Q: The target is a type II toxin-antitoxin system RelE/ParE family toxin from Rhodococcus, possibly one domain of it: MIESFADKETERVFHRQFSKKLPQDIQRIARRRLLLVDAATDINDLRVPPGNRLEKLAGDRAGQYSVRINDQYRICFTWRTTAAYNVEITDYH

The starting binder is a nanobody: EVQLVESGGGLVQAGESLRLSCAASGSTFGIELMGWYRQPPGKQREGVAAINSDGRTDYAESVKGRFAISKANAKNTVYLQMNSLRPEDTAVYYCKVFVGGKFYWGQGTQVTVSS

Where do they meet?

A: The site spans a mostly helical stretch of the target, from about Arg31 to Gly51. Every structure and binding outcome here is calculated, not measured. Numbering is sequential along each chain, with no antibody scheme.

The binder's Phe98 and Phe103, in CDR3, cover target Leu36 and Ala39, while its Leu33, Tyr37, Ala50 and Asp58 gather around target Val48 to Gly51. Binder Arg45 and Lys96 form salt bridges with target Asp42 and Asp45, respectively.

Q: The first trial combines A50V and D58T in CDR2 with K96M in CDR3. What happens?

A: The variant is predicted to bind worse. Originally, binder Ala50 rests against target Pro49, Asp58 hydrogen-bonds to the target's Gly51 backbone, and Lys96 pairs with target Asp45. Methionine cannot keep that salt bridge, but the variant has no reliable placement and the three effects cannot be separated.

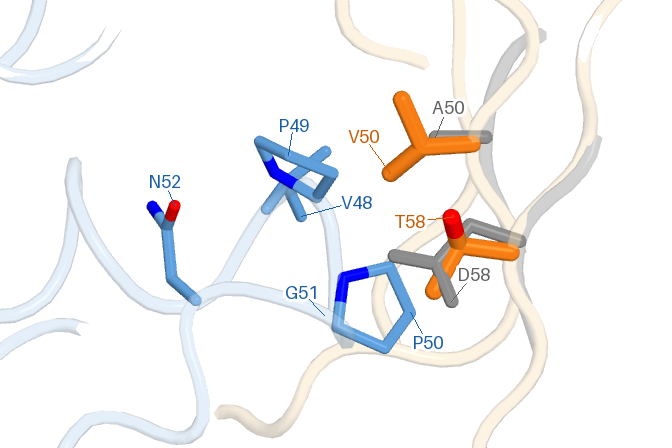
D58T and A50V are overlaid on the earlier pose near target Val48 to Asn52, with old side chains gray, new ones orange and target residues blue. Each close-up shows one of several predicted models, with close polar atoms joined by dashes; the text counts only contacts that most of the models share.

Q: What about G101M, in CDR3?

A: Predicted affinity is lower. The glycine only grazes target Ala39, and the methionine variant cannot be placed with confidence, so the contacts offer no explanation.

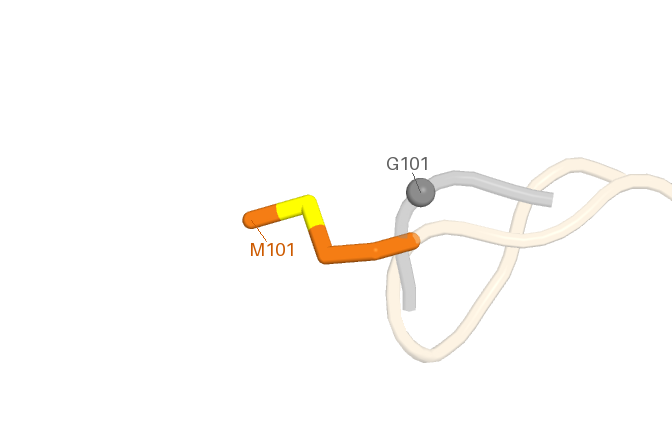
G101M is overlaid on the earlier pose, with no target residue near enough to draw.

Q: And G101R, at the same position?

A: It is predicted to bind far more tightly and becomes the current lead. Where glycine brushed target Ala39, arginine lies near target Arg31. Two positive charges would ordinarily repel, so this contact does not account for the gain.

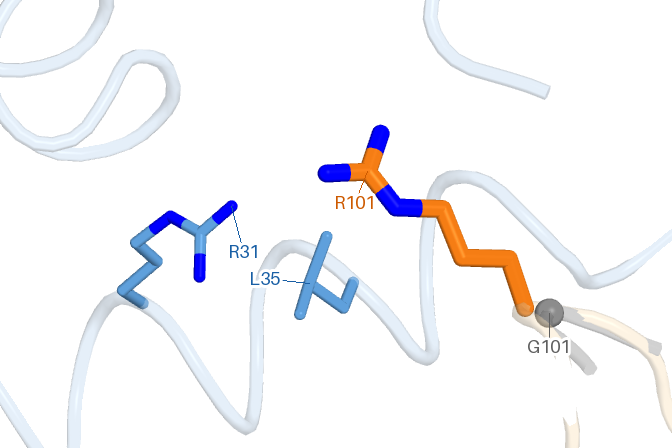
G101R is shown with target Arg31 and Leu35.

Q: How does F103R fare in CDR3?

A: It is predicted to be severely damaging. The phenylalanine covers target Leu36, Ala39, Ala40 and Asp45, and no dependable pose emerges with arginine. A flexible, charged side chain probably suits this largely nonpolar patch poorly, even with an aspartate nearby.

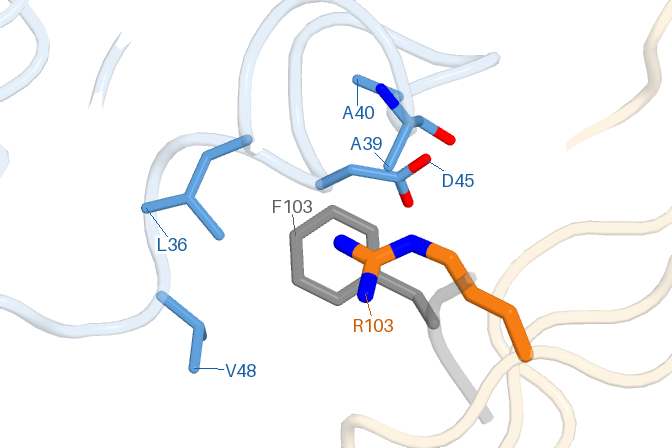
F103R is shown with target Leu36, Ala39, Ala40 and Asp45.

Q: What does L33W do in CDR1?

A: It comes out ahead in the prediction and joins G101R in the current lead. Tryptophan keeps leucine's contacts with target Val48 and Pro49 and also reaches target Leu36, so its broad ring plausibly covers more nonpolar surface. Binder Lys96 also gains a hydrogen bond to the target's Asp45 backbone.

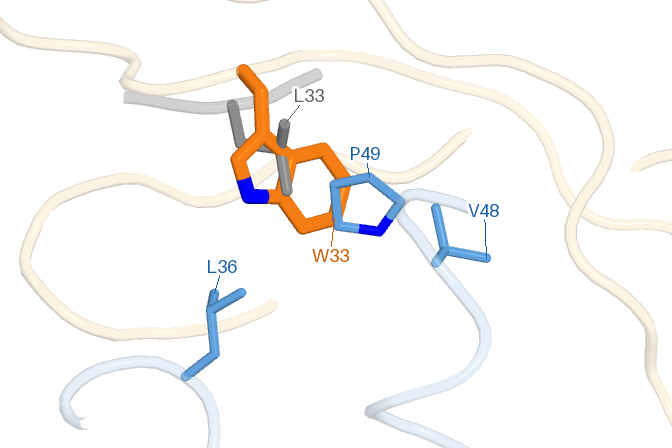
L33W is shown with target Leu36, Val48 and Pro49.

Q: What follows from F103S?

A: Predicted affinity is much lower. The variant's position is uncertain, but small, polar serine presumably cannot replace the ring lying over target Leu36, Ala39 and Ala40.

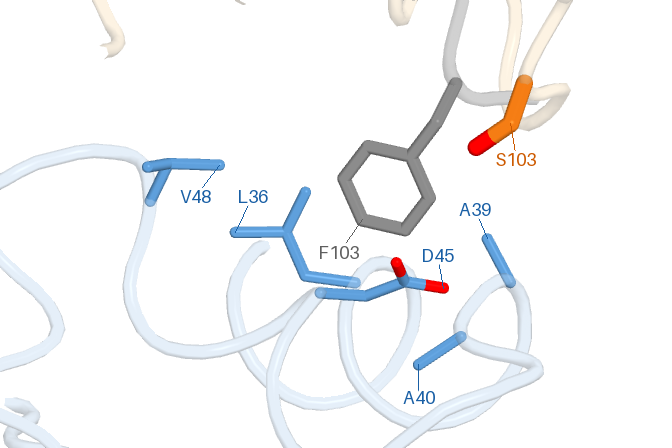
F103S is shown with target Leu36, Ala39, Ala40 and Asp45.

Q: And D58Y, in CDR2?

A: This variant is predicted to bind far worse. The aspartate fits against target Pro50 and Gly51 and hydrogen-bonds to the latter's backbone. Tyrosine yields no trustworthy pose, perhaps because its bulky ring cannot reproduce that close polar fit.

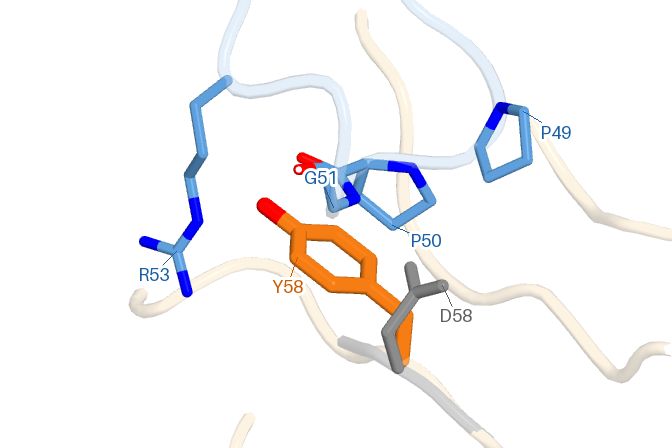
D58Y is overlaid on the earlier pose near target Pro49, Pro50, Gly51 and Arg53.

Q: What is the outcome of W33V?

A: It falls far behind in the prediction. Tryptophan spans target Leu36, Val48 and Pro49, whereas valine just skims Pro49. Binder Gln44 also loses its hydrogen bond to target Arg47. Being nonpolar seems insufficient here without the reach.

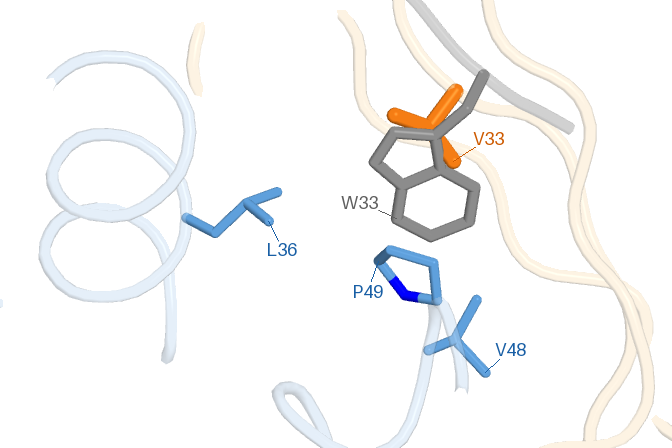
W33V is shown with target Leu36, Val48 and Pro49.

Q: How about A50T, in CDR2?

A: The replacement is predicted to be highly damaging. Alanine sits against target Pro49, and the threonine variant has no convincing placement. There may be too little room for a branched side chain, which would also fit the earlier trial containing valine.

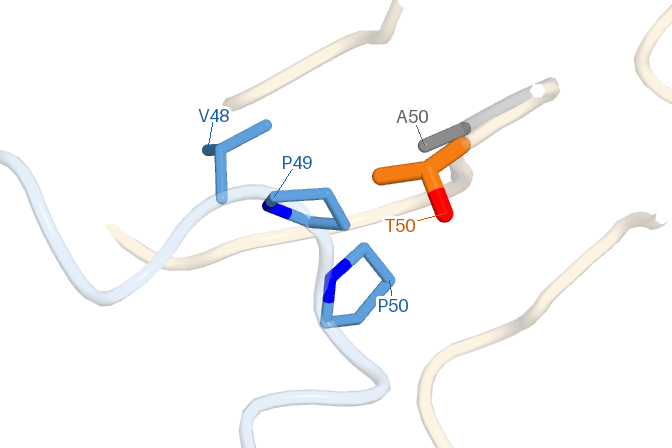
A50T is overlaid on the earlier pose near target Val48, Pro49 and Pro50.

Q: What if D58E, F98Y and F103M come together?

A: The combination is predicted to bind much more weakly. Binder Glu58 keeps the hydrogen bond to target Gly51 but loses the snug fit against Pro50 and Gly51. Binder Tyr98 gives up target Leu35, and Met103 gives up target Ala40. Each sounds conservative, yet each sheds contact, and none can be singled out.

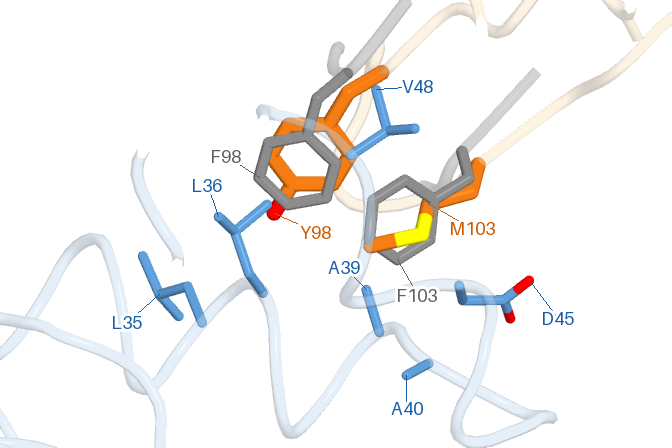
F103M and F98Y are shown with target Leu35, Leu36, Ala39 and Ala40.

Q: And N52W in CDR2, with G100R and F103Y in CDR3?

A: This variant is predicted to bind better, and all three replacements enter the current lead. Binder Trp52 meets target Arg33 and Pro49, where asparagine made no lasting contact. Tyr103 still covers target Leu36, Ala39 and Ala40, no longer rests on Asp45, and adds a hydrogen bond to the Leu36 backbone. Binder position 100 stays unengaged before and after. The two rings are plausible contributors, but neither is tested alone.

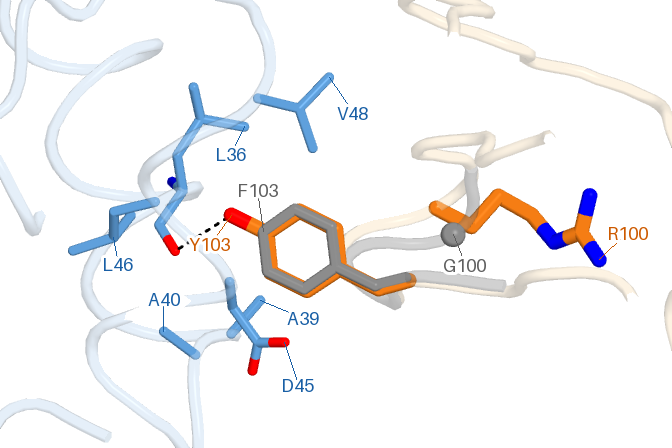
F103Y and G100R are shown with target Leu36, Ala39, Ala40 and Asp45.

Q: What comes of Y59F, in CDR2?

A: It is predicted to be tolerated, with little change, and is not carried forward. Tyrosine only brushes target Pro50. With phenylalanine there is a backbone hydrogen bond to target Arg53, which also pairs with binder Glu61, but these additions bring no clear benefit.

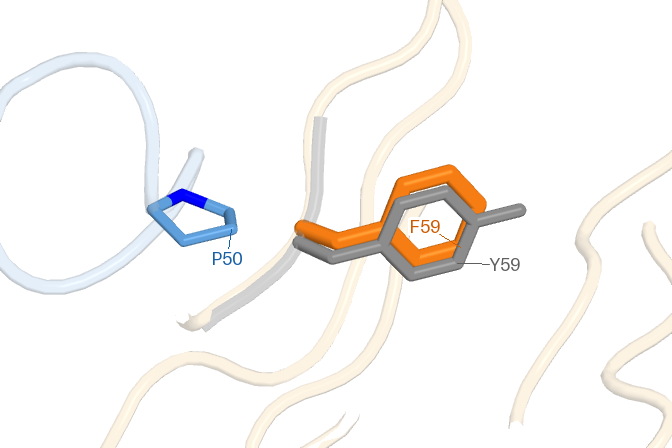
Y59F is shown with target Pro50.

Q: What does W33A do?

A: Predicted affinity is far lower. In the current lead, tryptophan lies against target Val48 and Pro49, and with alanine the pose becomes unreliable. As with valine, a short side chain probably leaves that surface uncovered.

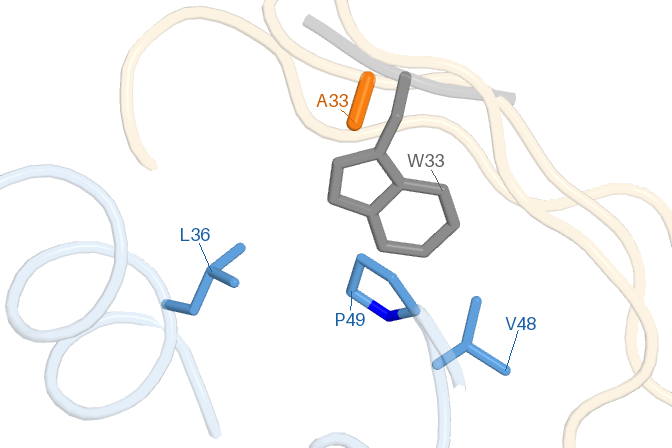
W33A is shown with target Leu36, Val48 and Pro49.

Q: And Y103V?

A: It comes out far behind in the prediction. Valine has neither the ring that covers target Leu36, Ala39 and Ala40 nor a hydroxyl for the Leu36 backbone, and the variant cannot be placed reliably. Since phenylalanine also serves here, the missing ring is the likelier cause.

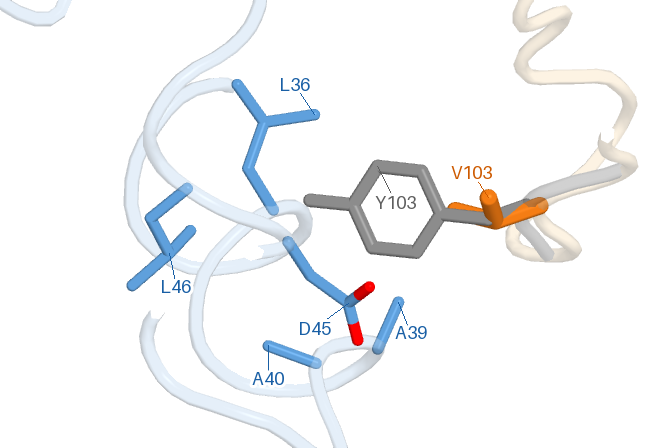
Y103V is overlaid on the earlier pose near target Leu36, Ala39, Ala40 and Asp45.

Q: How do D58G, F98L and R101S fare together?

A: They are predicted to be very damaging. In the current lead, binder Asp58 holds target Pro50 and Gly51, Phe98 covers target Leu35, Leu36 and Ala39, and Arg101 leans on target Leu35. All three side chains shrink, and no credible pose remains to show which matters most.

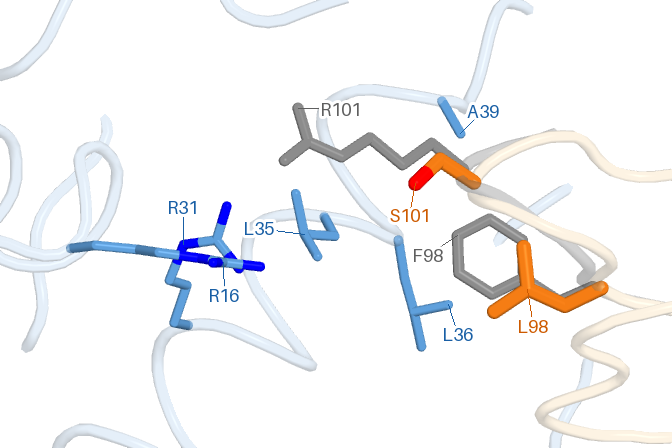
R101S and F98L are overlaid on the earlier pose near target Arg31, Leu35, Leu36 and Ala39.

Q: What about R56E in CDR2, with K96L and F98W in CDR3?

A: This set is predicted to bind more weakly. Binder Glu56 pairs with target Arg32, where arginine had no stable partner, and Trp98 keeps phenylalanine's contacts. Leu96 still touches target Val48 but loses lysine's salt bridge and hydrogen bond to target Asp45.

Elsewhere, binder Asp54 gains a salt bridge to target Arg32 while binder Glu32 loses its own, and binder Arg45 parts from target Asp42. Losing the links to the target's aspartates may outweigh the gains, though no replacement is isolated.

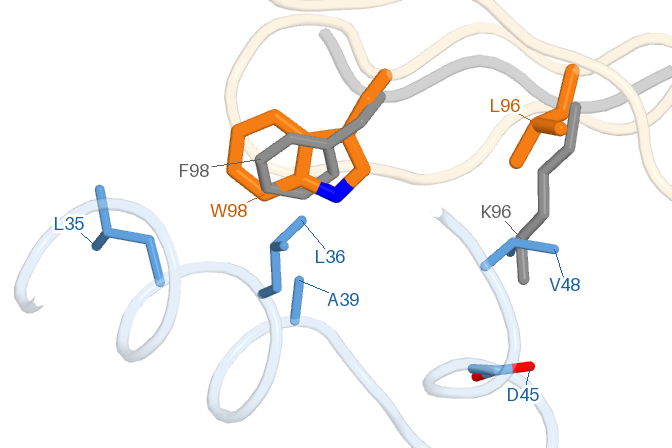
F98W and K96L are shown with target Leu35, Leu36, Ala39, Asp45 and Val48.

Q: And F98L alone?

A: It is predicted to bind worse. Phenylalanine lies against target Leu35, Leu36 and Ala39, while leucine only grazes the latter two, suggesting that the ring fills this patch better. Binder Arg101 gains a salt bridge to target Asp38, but the binder's framework residues Gln44 and Arg45 lose contacts with target Arg47, Asp42 and Asn44.

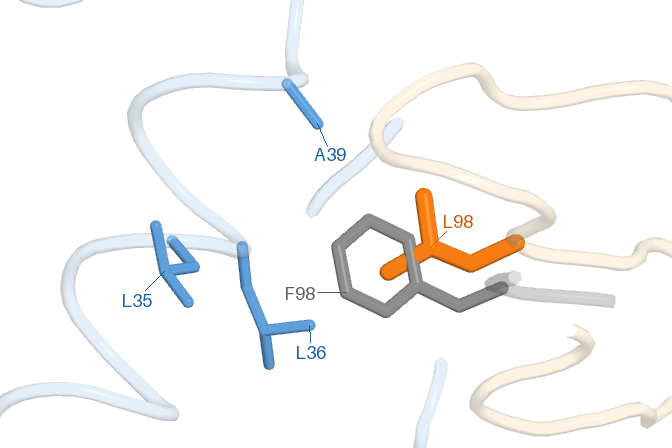
F98L is shown with target Leu35, Leu36 and Ala39.

Q: What happens with E32L, in CDR1?

A: Predicted affinity is about the same, so the current lead stays. The binder's glutamate forms a salt bridge with target Arg32, and leucine rests against that arginine instead. The charge pairing appears replaceable by nonpolar contact.

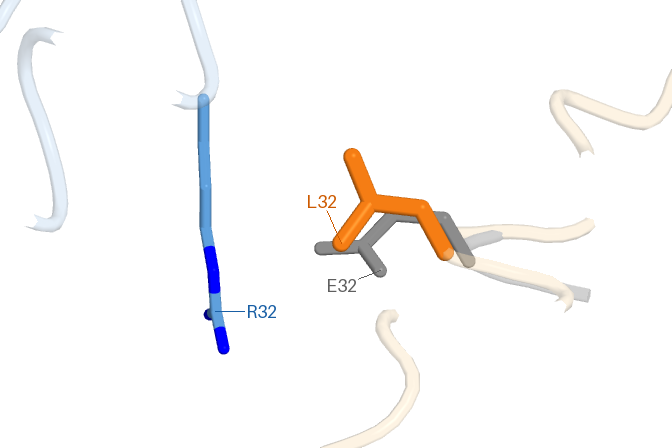
E32L is shown with target Arg32.

Q: How do W33L, W52F and Y103F do in combination?

A: The variant is predicted to bind far worse. Binder Leu33 and Phe52 both keep target Pro49 but lose Val48 and Arg33, respectively. Binder Phe103 regains close contact with target Asp45 but lacks the hydrogen bond to the Leu36 backbone. Salt bridges to target Arg32 and from binder Arg45 to target Asp45 also disappear. The result fits the earlier preference for Trp33, without revealing each replacement's share.

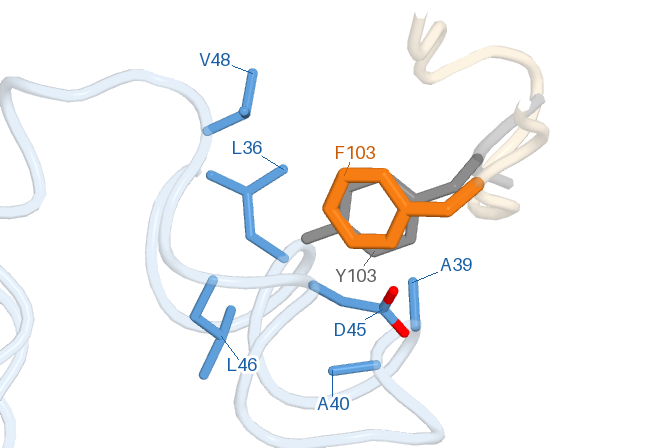
Y103F is shown with target Leu36, Ala39, Ala40 and Asp45.

Q: Which design is best overall?

A: The one carrying L33W, N52W, G100R, G101R and F103Y. It is predicted to bind far more tightly than the start, with a confidently modelled interface.

Its sequence is: EVQLVESGGGLVQAGESLRLSCAASGSTFGIEWMGWYRQPPGKQREGVAAIWSDGRTDYAESVKGRFAISKANAKNTVYLQMNSLRPEDTAVYYCKVFVRRKYYWGQGTQVTVSS

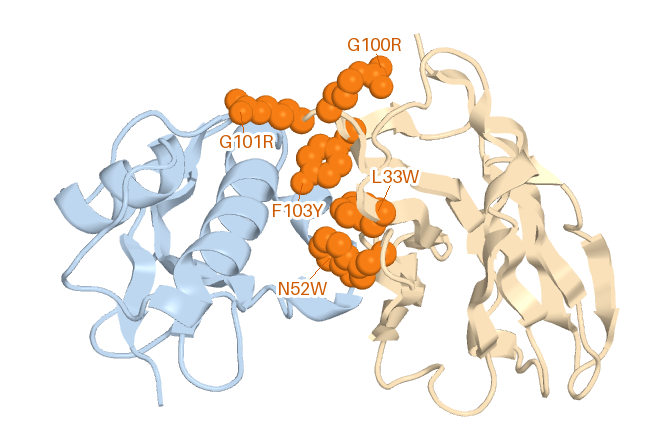
The final complex shows the target in pale blue, the binder in pale orange and the side chains that differ from the start as orange spheres.

Q: What does this target want from a binder?

A: The predictions favor aromatic cover for two nonpolar patches. Over target Leu35, Leu36, Ala39 and Ala40, they favor phenylalanine at binder position 98 and tyrosine or phenylalanine at 103. Over target Val48 and Pro49, they favor tryptophan at binder position 33 and a small alanine at 50. Binder Trp52 extends that cover, though its evidence comes from combined replacements.

Around these patches, the favored design keeps binder Asp58 against target Gly51, and binder Lys96 and Arg45 facing the target's aspartates, although those two positive residues are never changed alone. Arginine at binder position 101 is strongly favored for reasons the contacts leave unclear, while positions 32 and 59 tolerate the replacements tried.

The predictions argue against shrinking binder positions 33, 98 or 103, and against arginine at 103, threonine at 50, tyrosine at 58 and methionine at 101. They also caution that a new salt bridge need not improve binding, especially when established contacts are lost alongside it.